# Tuning a nanobody against a neurofascin fibronectin type-III domain

The target was a fibronectin type-III domain of human neurofascin, a cell adhesion protein of the nervous system. The site covered several β-strands and their adjoining loops, with exposed hydrophobic side chains among charged ones.

Target sequence: APTEVKVRVMNSTAISLQWNRVYSDTVQGQLREYRAYYWRESSLLKNLWVSQKRQQASFPGDRLRGVVSRLFPYSNYKLEMVVVNGRGDGPRSETKEFTTPEG

Starting nanobody: QVQLVESGGGLVQAGGSLRLSCAASGFTFDSKSMYWYRQAPGKEREWVAAIESYGDFKEYADSVKGRFTISRDNAKNTVYLQMNSLKPEDTAVYYCYVIAPLSYWGQGTQVTVSA

Folding the sequences together gives this model.
């Protein structure tokens, strides 16, 4: 799993991610991508029900940072990262939490 | 099916400019980040630039910062690379790239910069 995942909130609808390279010698030479799974846990607007549908964003395997956009403003999110290889998703990172400001 | 078609490459003198285009189809273009890579003869393919789905956030390799600009037109499903102040070291095949949901590469367009 990617380690030291850092989330920086860039604006009300976007975050930047940084992470450490996965040092798995078991990745069969073909690390395909890094993937972030994220979901909105709640909205800061009163009495607003939110869907907790899991969303995803993928990044090339030679990159250690990326941007996730099209987030809802004024919301609490959770995010986990994996490495994707030829066999599918690897183990998930520690769960990160972040809050988007008002738009 | 996902397709990426690059165009706009060619031969140019050092100091010149070129604009590359990548026409995309077969996926939801405005929900995906887009990438430019290049591969010079005898070298590994290297990342050049990235642009997120809205076009608000752009990143560049250090070797091209200040000279190249990535942009996108979501109405035309097209990503662009404006290359200014070209150097012979920029000579390479340039590739458009997306993950949607698998990795897809374009066929590449040759850029040759003469001294």

Nothing here was made or assayed: the structures and binding effects are all predictions. Numbering is sequential along each chain, rather than by an antibody scheme. Every edit was made in the nanobody, and each variant was compared with the baseline, the best design up to that point.

## The loops around target Arg70

S31D was predicted to be neutral. Position 31 in CDR1 only grazed target Arg70, whether as serine or aspartate. The new negative charge formed no salt bridge, and the baseline stayed as it was.

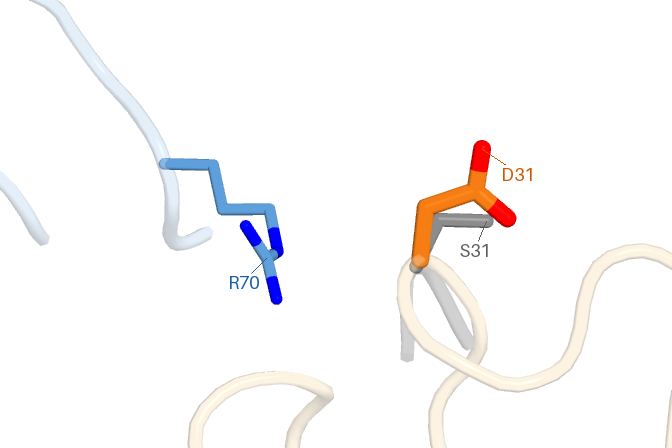
S31D beside target Arg70, with the old side chain gray, the new one orange and target residues blue, as in all the close-ups. In every panel, a dashed line is a polar contact in that particular model; some don't hold up in repeat predictions, and the text doesn't count them.

The combination S31D/S53A/Y54F/P101G came out as deleterious in the prediction and was dropped. In CDR2, Ser53 had hydrogen-bonded to target Ser69 and Arg70, which alanine did not do, while Phe54 still lay against Arg70. Binder Asp30 also lost its backbone hydrogen bond to that arginine, and positions 31 and 101 contributed little contact. The missing hydrogen bonds were a plausible cause, though no single edit could be blamed.

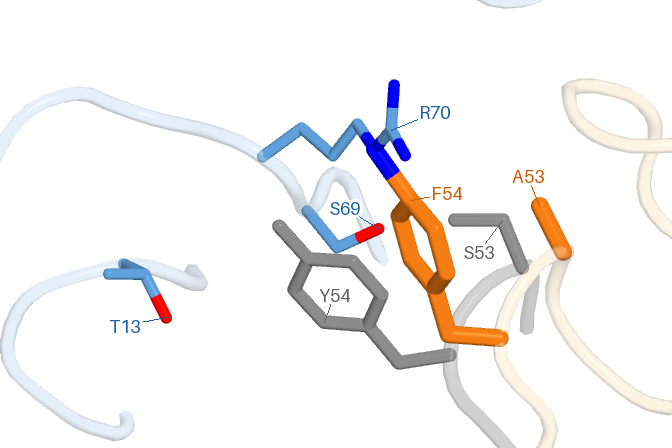
Y54F and S53A with target Thr13, Ser69 and Arg70.

## CDR3 and the strands beneath the loops

I99N was predicted to be strongly deleterious. Ile99 in CDR3 had rested on target Glu33, Ser58, Phe59 and Pro60, and with asparagine the nanobody could no longer be placed reliably. A polar amide was probably a poor substitute on this partly hydrophobic surface.

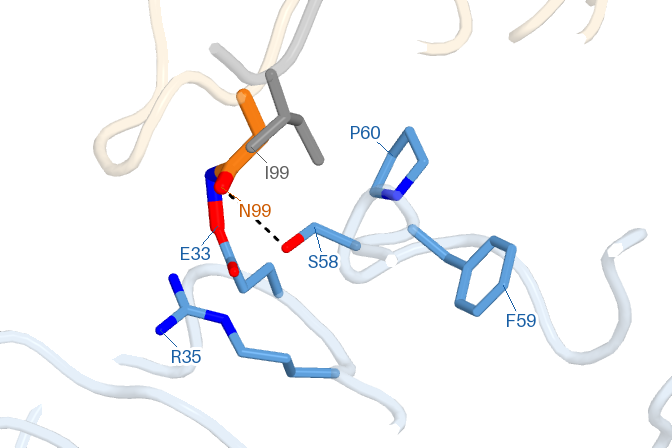
I99N with target Glu33, Arg35, Ser58, Phe59 and Pro60.

Tried alone, P101G had a neutral predicted effect. Pro101 in CDR3 had only skimmed target Glu33 and Arg35, and glycine skimmed just Arg35, so there was apparently little to lose.

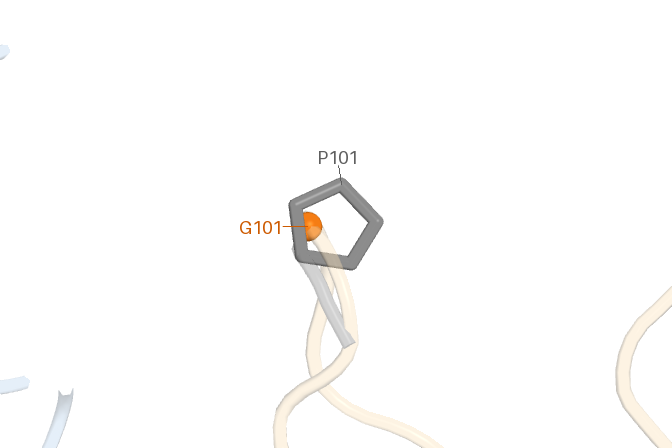
P101G, with no target residue near enough to draw.

For S33T, in CDR1, the prediction was neutral too. Serine and threonine both made marginal contact with target Val67, and the extra methyl group found no firm packing.

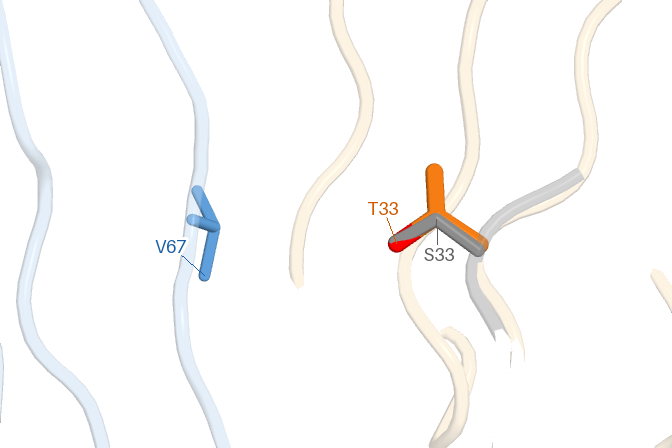
S33T beside target Val67.

I99P was predicted to be severely deleterious. Isoleucine's contacts around target Phe59 and Pro60 gave way to a complex with no dependable binding mode. Proline is nonpolar, but it has less reach and constrains the backbone. Together with the asparagine result, this suggested that position 99 needed the right shape as well as hydrophobicity.

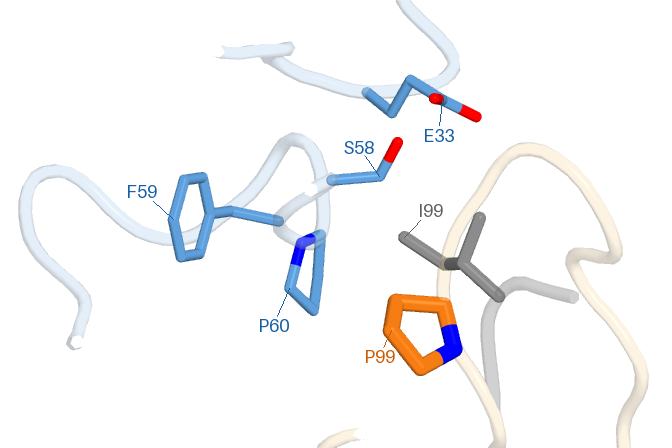
I99P, laid onto the earlier design's pose, with target Glu33, Ser58, Phe59 and Pro60.

The model rated P101Q neutral. Glutamine gave up proline's faint contacts with target Glu33 and Arg35 and made no lasting ones of its own, again marking position 101 as peripheral.

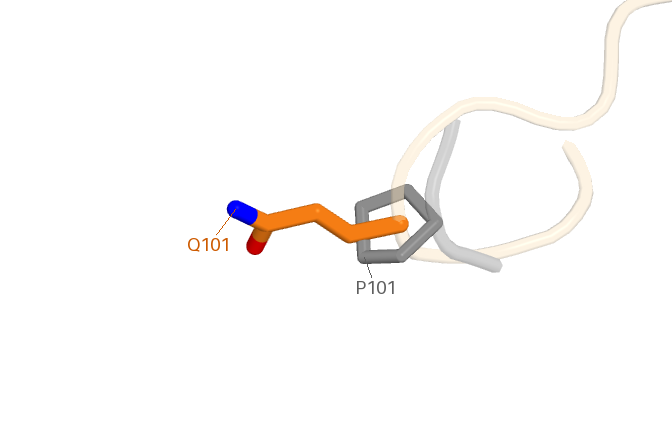
P101Q, with no target residue within drawing range.

## The hydrophobic patch and its charged borders

A strongly deleterious effect was predicted for F57S. The CDR2 ring of Phe57 had covered target Met10, Ala14 and Val67, and without it no convincing complex emerged. A small, polar serine presumably could not bury that patch.

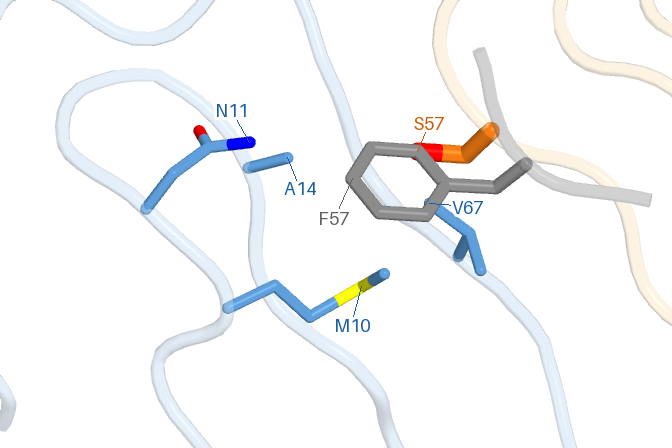
F57S with target Met10, Asn11, Ala14 and Val67.

S31Q was predicted to be neutral, leaving the starting design as the baseline. Despite its greater length, glutamine only brushed target Arg70, as serine had.

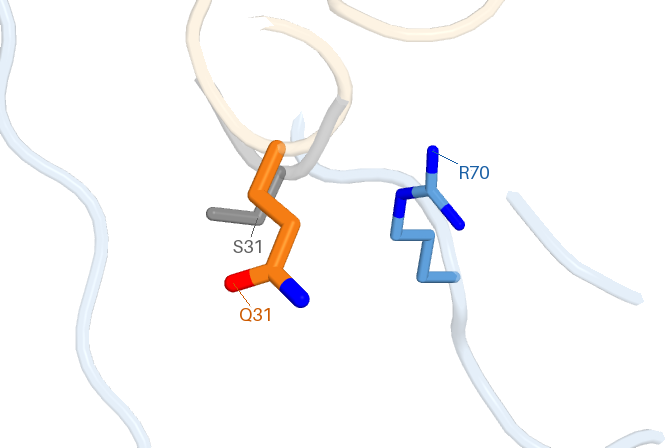
S31Q beside target Arg70.

Taken together, D30S/S31D/G55I/S103R were predicted to be beneficial, and this variant became the baseline. Gly55 in CDR2 had made no steady contact, whereas Ile55 settled onto target Met10 and Val67. In CDR3, Arg103 reached the target where serine had not, forming a salt bridge with Glu33 and lying against Arg32 despite their like charges.

In CDR1, Ser30 lacked Asp30's backbone hydrogen bond to target Arg70, but Asp31 now formed a salt bridge with that arginine. Elsewhere, binder Tyr35 gained packing on target Arg63, and binder Ser53 lost its hydrogen bond to target Ser69. The added burial and charge pairing could both have helped, but the credit could not be divided among the edits.

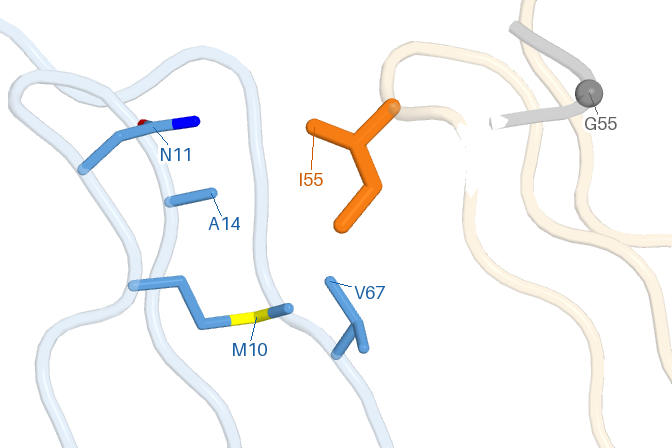
G55I, with the old binder laid onto the new pose, beside target Met10, Asn11, Ala14 and Val67.

Shortening the new isoleucine with I55V gave a neutral prediction, so Ile55 stayed. Valine made only light contact with target Met10, Asn11, Ala14 and Val67, and binder Tyr35 lost its packing on target Arg63. Isoleucine's closer fit did not seem essential.

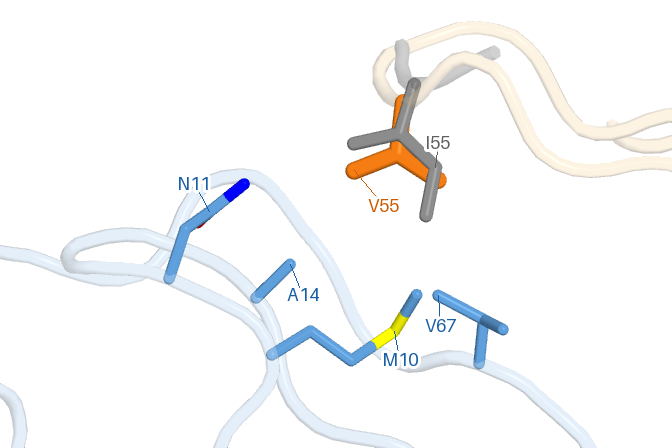
I55V with target Met10, Asn11, Ala14 and Val67.

## CDR1 and CDR2 along target Val67 to Arg70

S33D was predicted to be beneficial and was carried into the baseline. Binder Ser33 had by then no steady target contact, and aspartate merely grazed target Val67. Nearby, binder Ser30 gained a backbone hydrogen bond to target Arg70, and binder Glu52 gained a hydrogen bond to target Ser69. Binder Tyr54 lost its hydrogen bond to Arg70, and Tyr35 its packing on target Arg63. The aspartate's own contacts did not explain the gain, which may have come from a shift in how the loops sat.

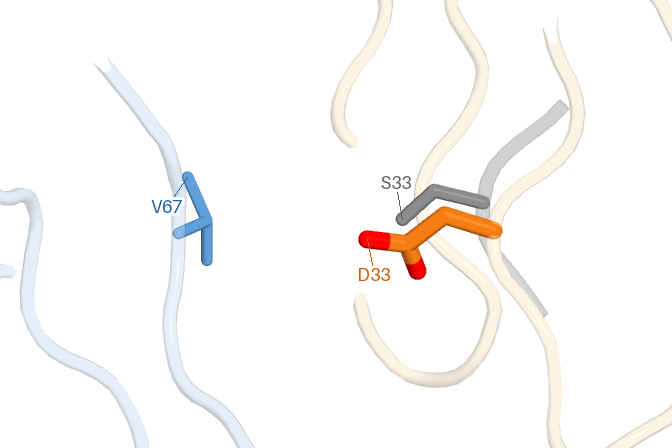
S33D beside target Val67.

On this baseline, S53A was predicted to be deleterious and was not kept. Ser53 had only lightly touched target Arg70, and alanine lost even that. Binder Ser30's backbone hydrogen bond to Arg70 disappeared too, although Tyr54 regained a hydrogen bond there. The earlier variant containing S53A had lost the same backbone bond, suggesting that the serine hydroxyl helped organize this corner.

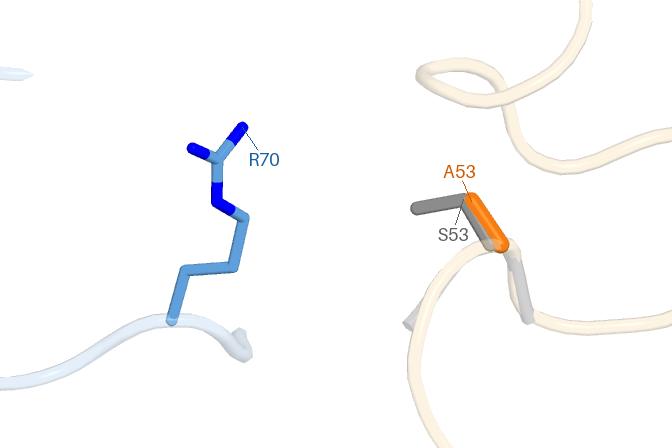
S53A beside target Arg70.

For D33N/Y54F/I55G/R103S, the predicted effect was strongly deleterious. Gly55 gave up isoleucine's packing on target Met10, Ala14 and Val67, and Ser103 lost arginine's contacts with target Arg32 and Glu33. Phe54 kept tyrosine's packing on target Arg70 but not on Ser69, while binder Asn33 only skimmed target Phe59 and Val67. New packing by binder Glu52 on Ser69 and binder Phe57 on Ala14 evidently did not compensate. The losses probably added up, though their separate costs were unknown.

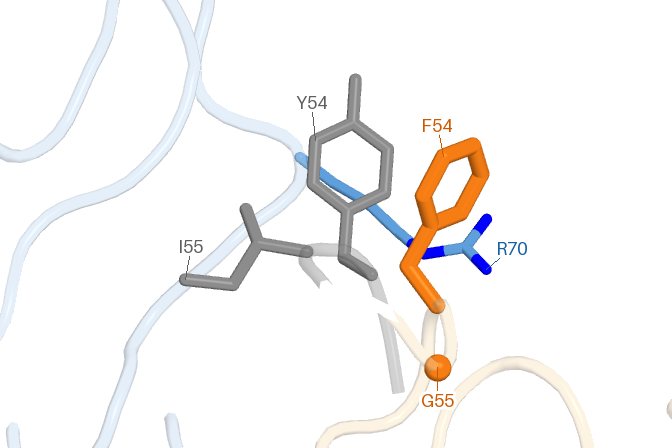
I55G and Y54F, with the old binder laid onto the new pose, shown with target Arg70.

Y54G was deleterious according to the model. The tyrosine had lain against target Ser69 and Arg70, which glycine scarcely reached. Binder Ser53 picked up a backbone hydrogen bond to Arg70, but this apparently could not replace the broad contact of an aromatic ring.

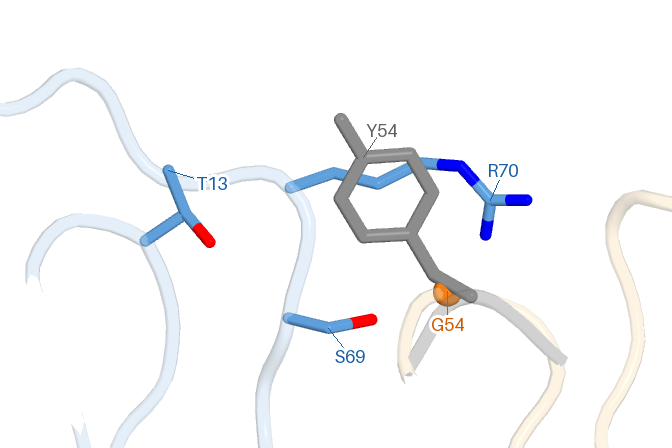
Y54G with target Thr13, Ser69 and Arg70.

D56G was predicted to be neutral and was not adopted. Neither residue at this CDR2 position engaged the target steadily. The neighboring Ile55 lost its packing on target Val67, with no evident cost.

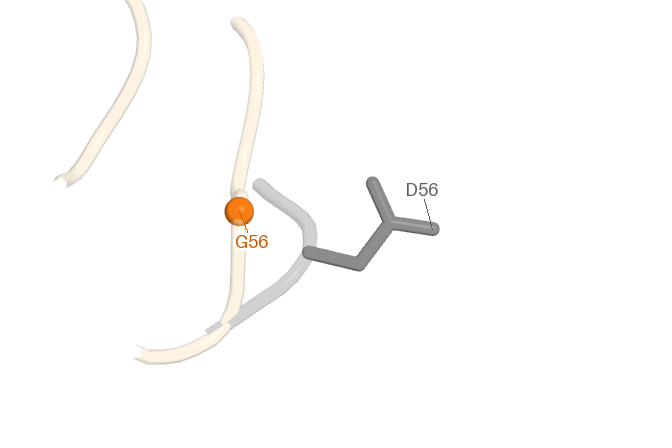
D56G, with no target residue close enough to show.

## What this target wants from a binder

The best design carried D30S/S31D/S33D/G55I/S103R. It was predicted to be far better than the start, with moderate confidence in the modelled interface.

Final nanobody: QVQLVESGGGLVQAGGSLRLSCAASGFTFSDKDMYWYRQAPGKEREWVAAIESYIDFKEYADSVKGRFTISRDNAKNTVYLQMNSLKPEDTAVYYCYVIAPLRYWGQGTQVTVSA

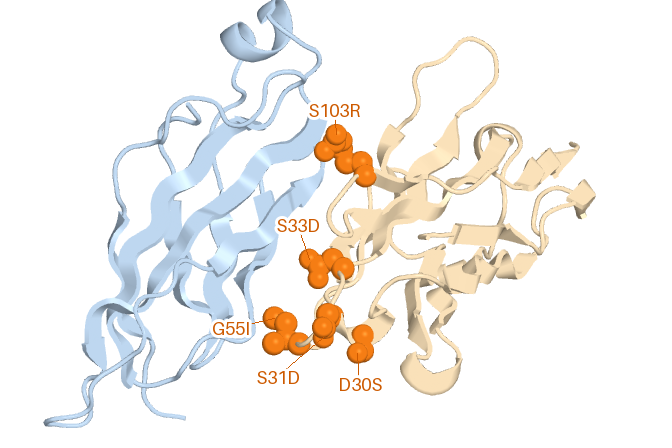
The whole final complex, with the target pale blue, the binder pale orange and the side chains that differ from the start as orange spheres.

Above all, the predictions favored two hydrophobic anchors: binder Ile99 against target Phe59 and Pro60, and binder Phe57 on the patch around target Met10 and Val67. Beside the latter, position 55 accepted isoleucine or valine.

Around target Ser69 and Arg70, they favored an aromatic ring at binder position 54 and serine at 53. Aspartate was preferred to serine at binder position 33, apparently for indirect reasons. Salt bridges from binder Asp31 to target Arg70 and binder Arg103 to target Glu33 featured in the best design, but they arrived within a group of edits, and Asp31 alone had been neutral.

Other contacts came from binder residues that were never varied, so their importance was untested. Tyr35 and Tyr97 lay on target Pro60, and Glu52 met target Val67 and Ser69. Framework Tyr37 and Trp47 contacted target Asp62 and Arg63, respectively, and Glu59 paired with target Arg63 and Arg65.

The predictions argued against asparagine or proline at binder position 99, a small polar residue at 57, and stripping the hydroxyl from 53 or the ring from 54. Positions 56 and 101 tolerated the single edits tried but gained nothing from them.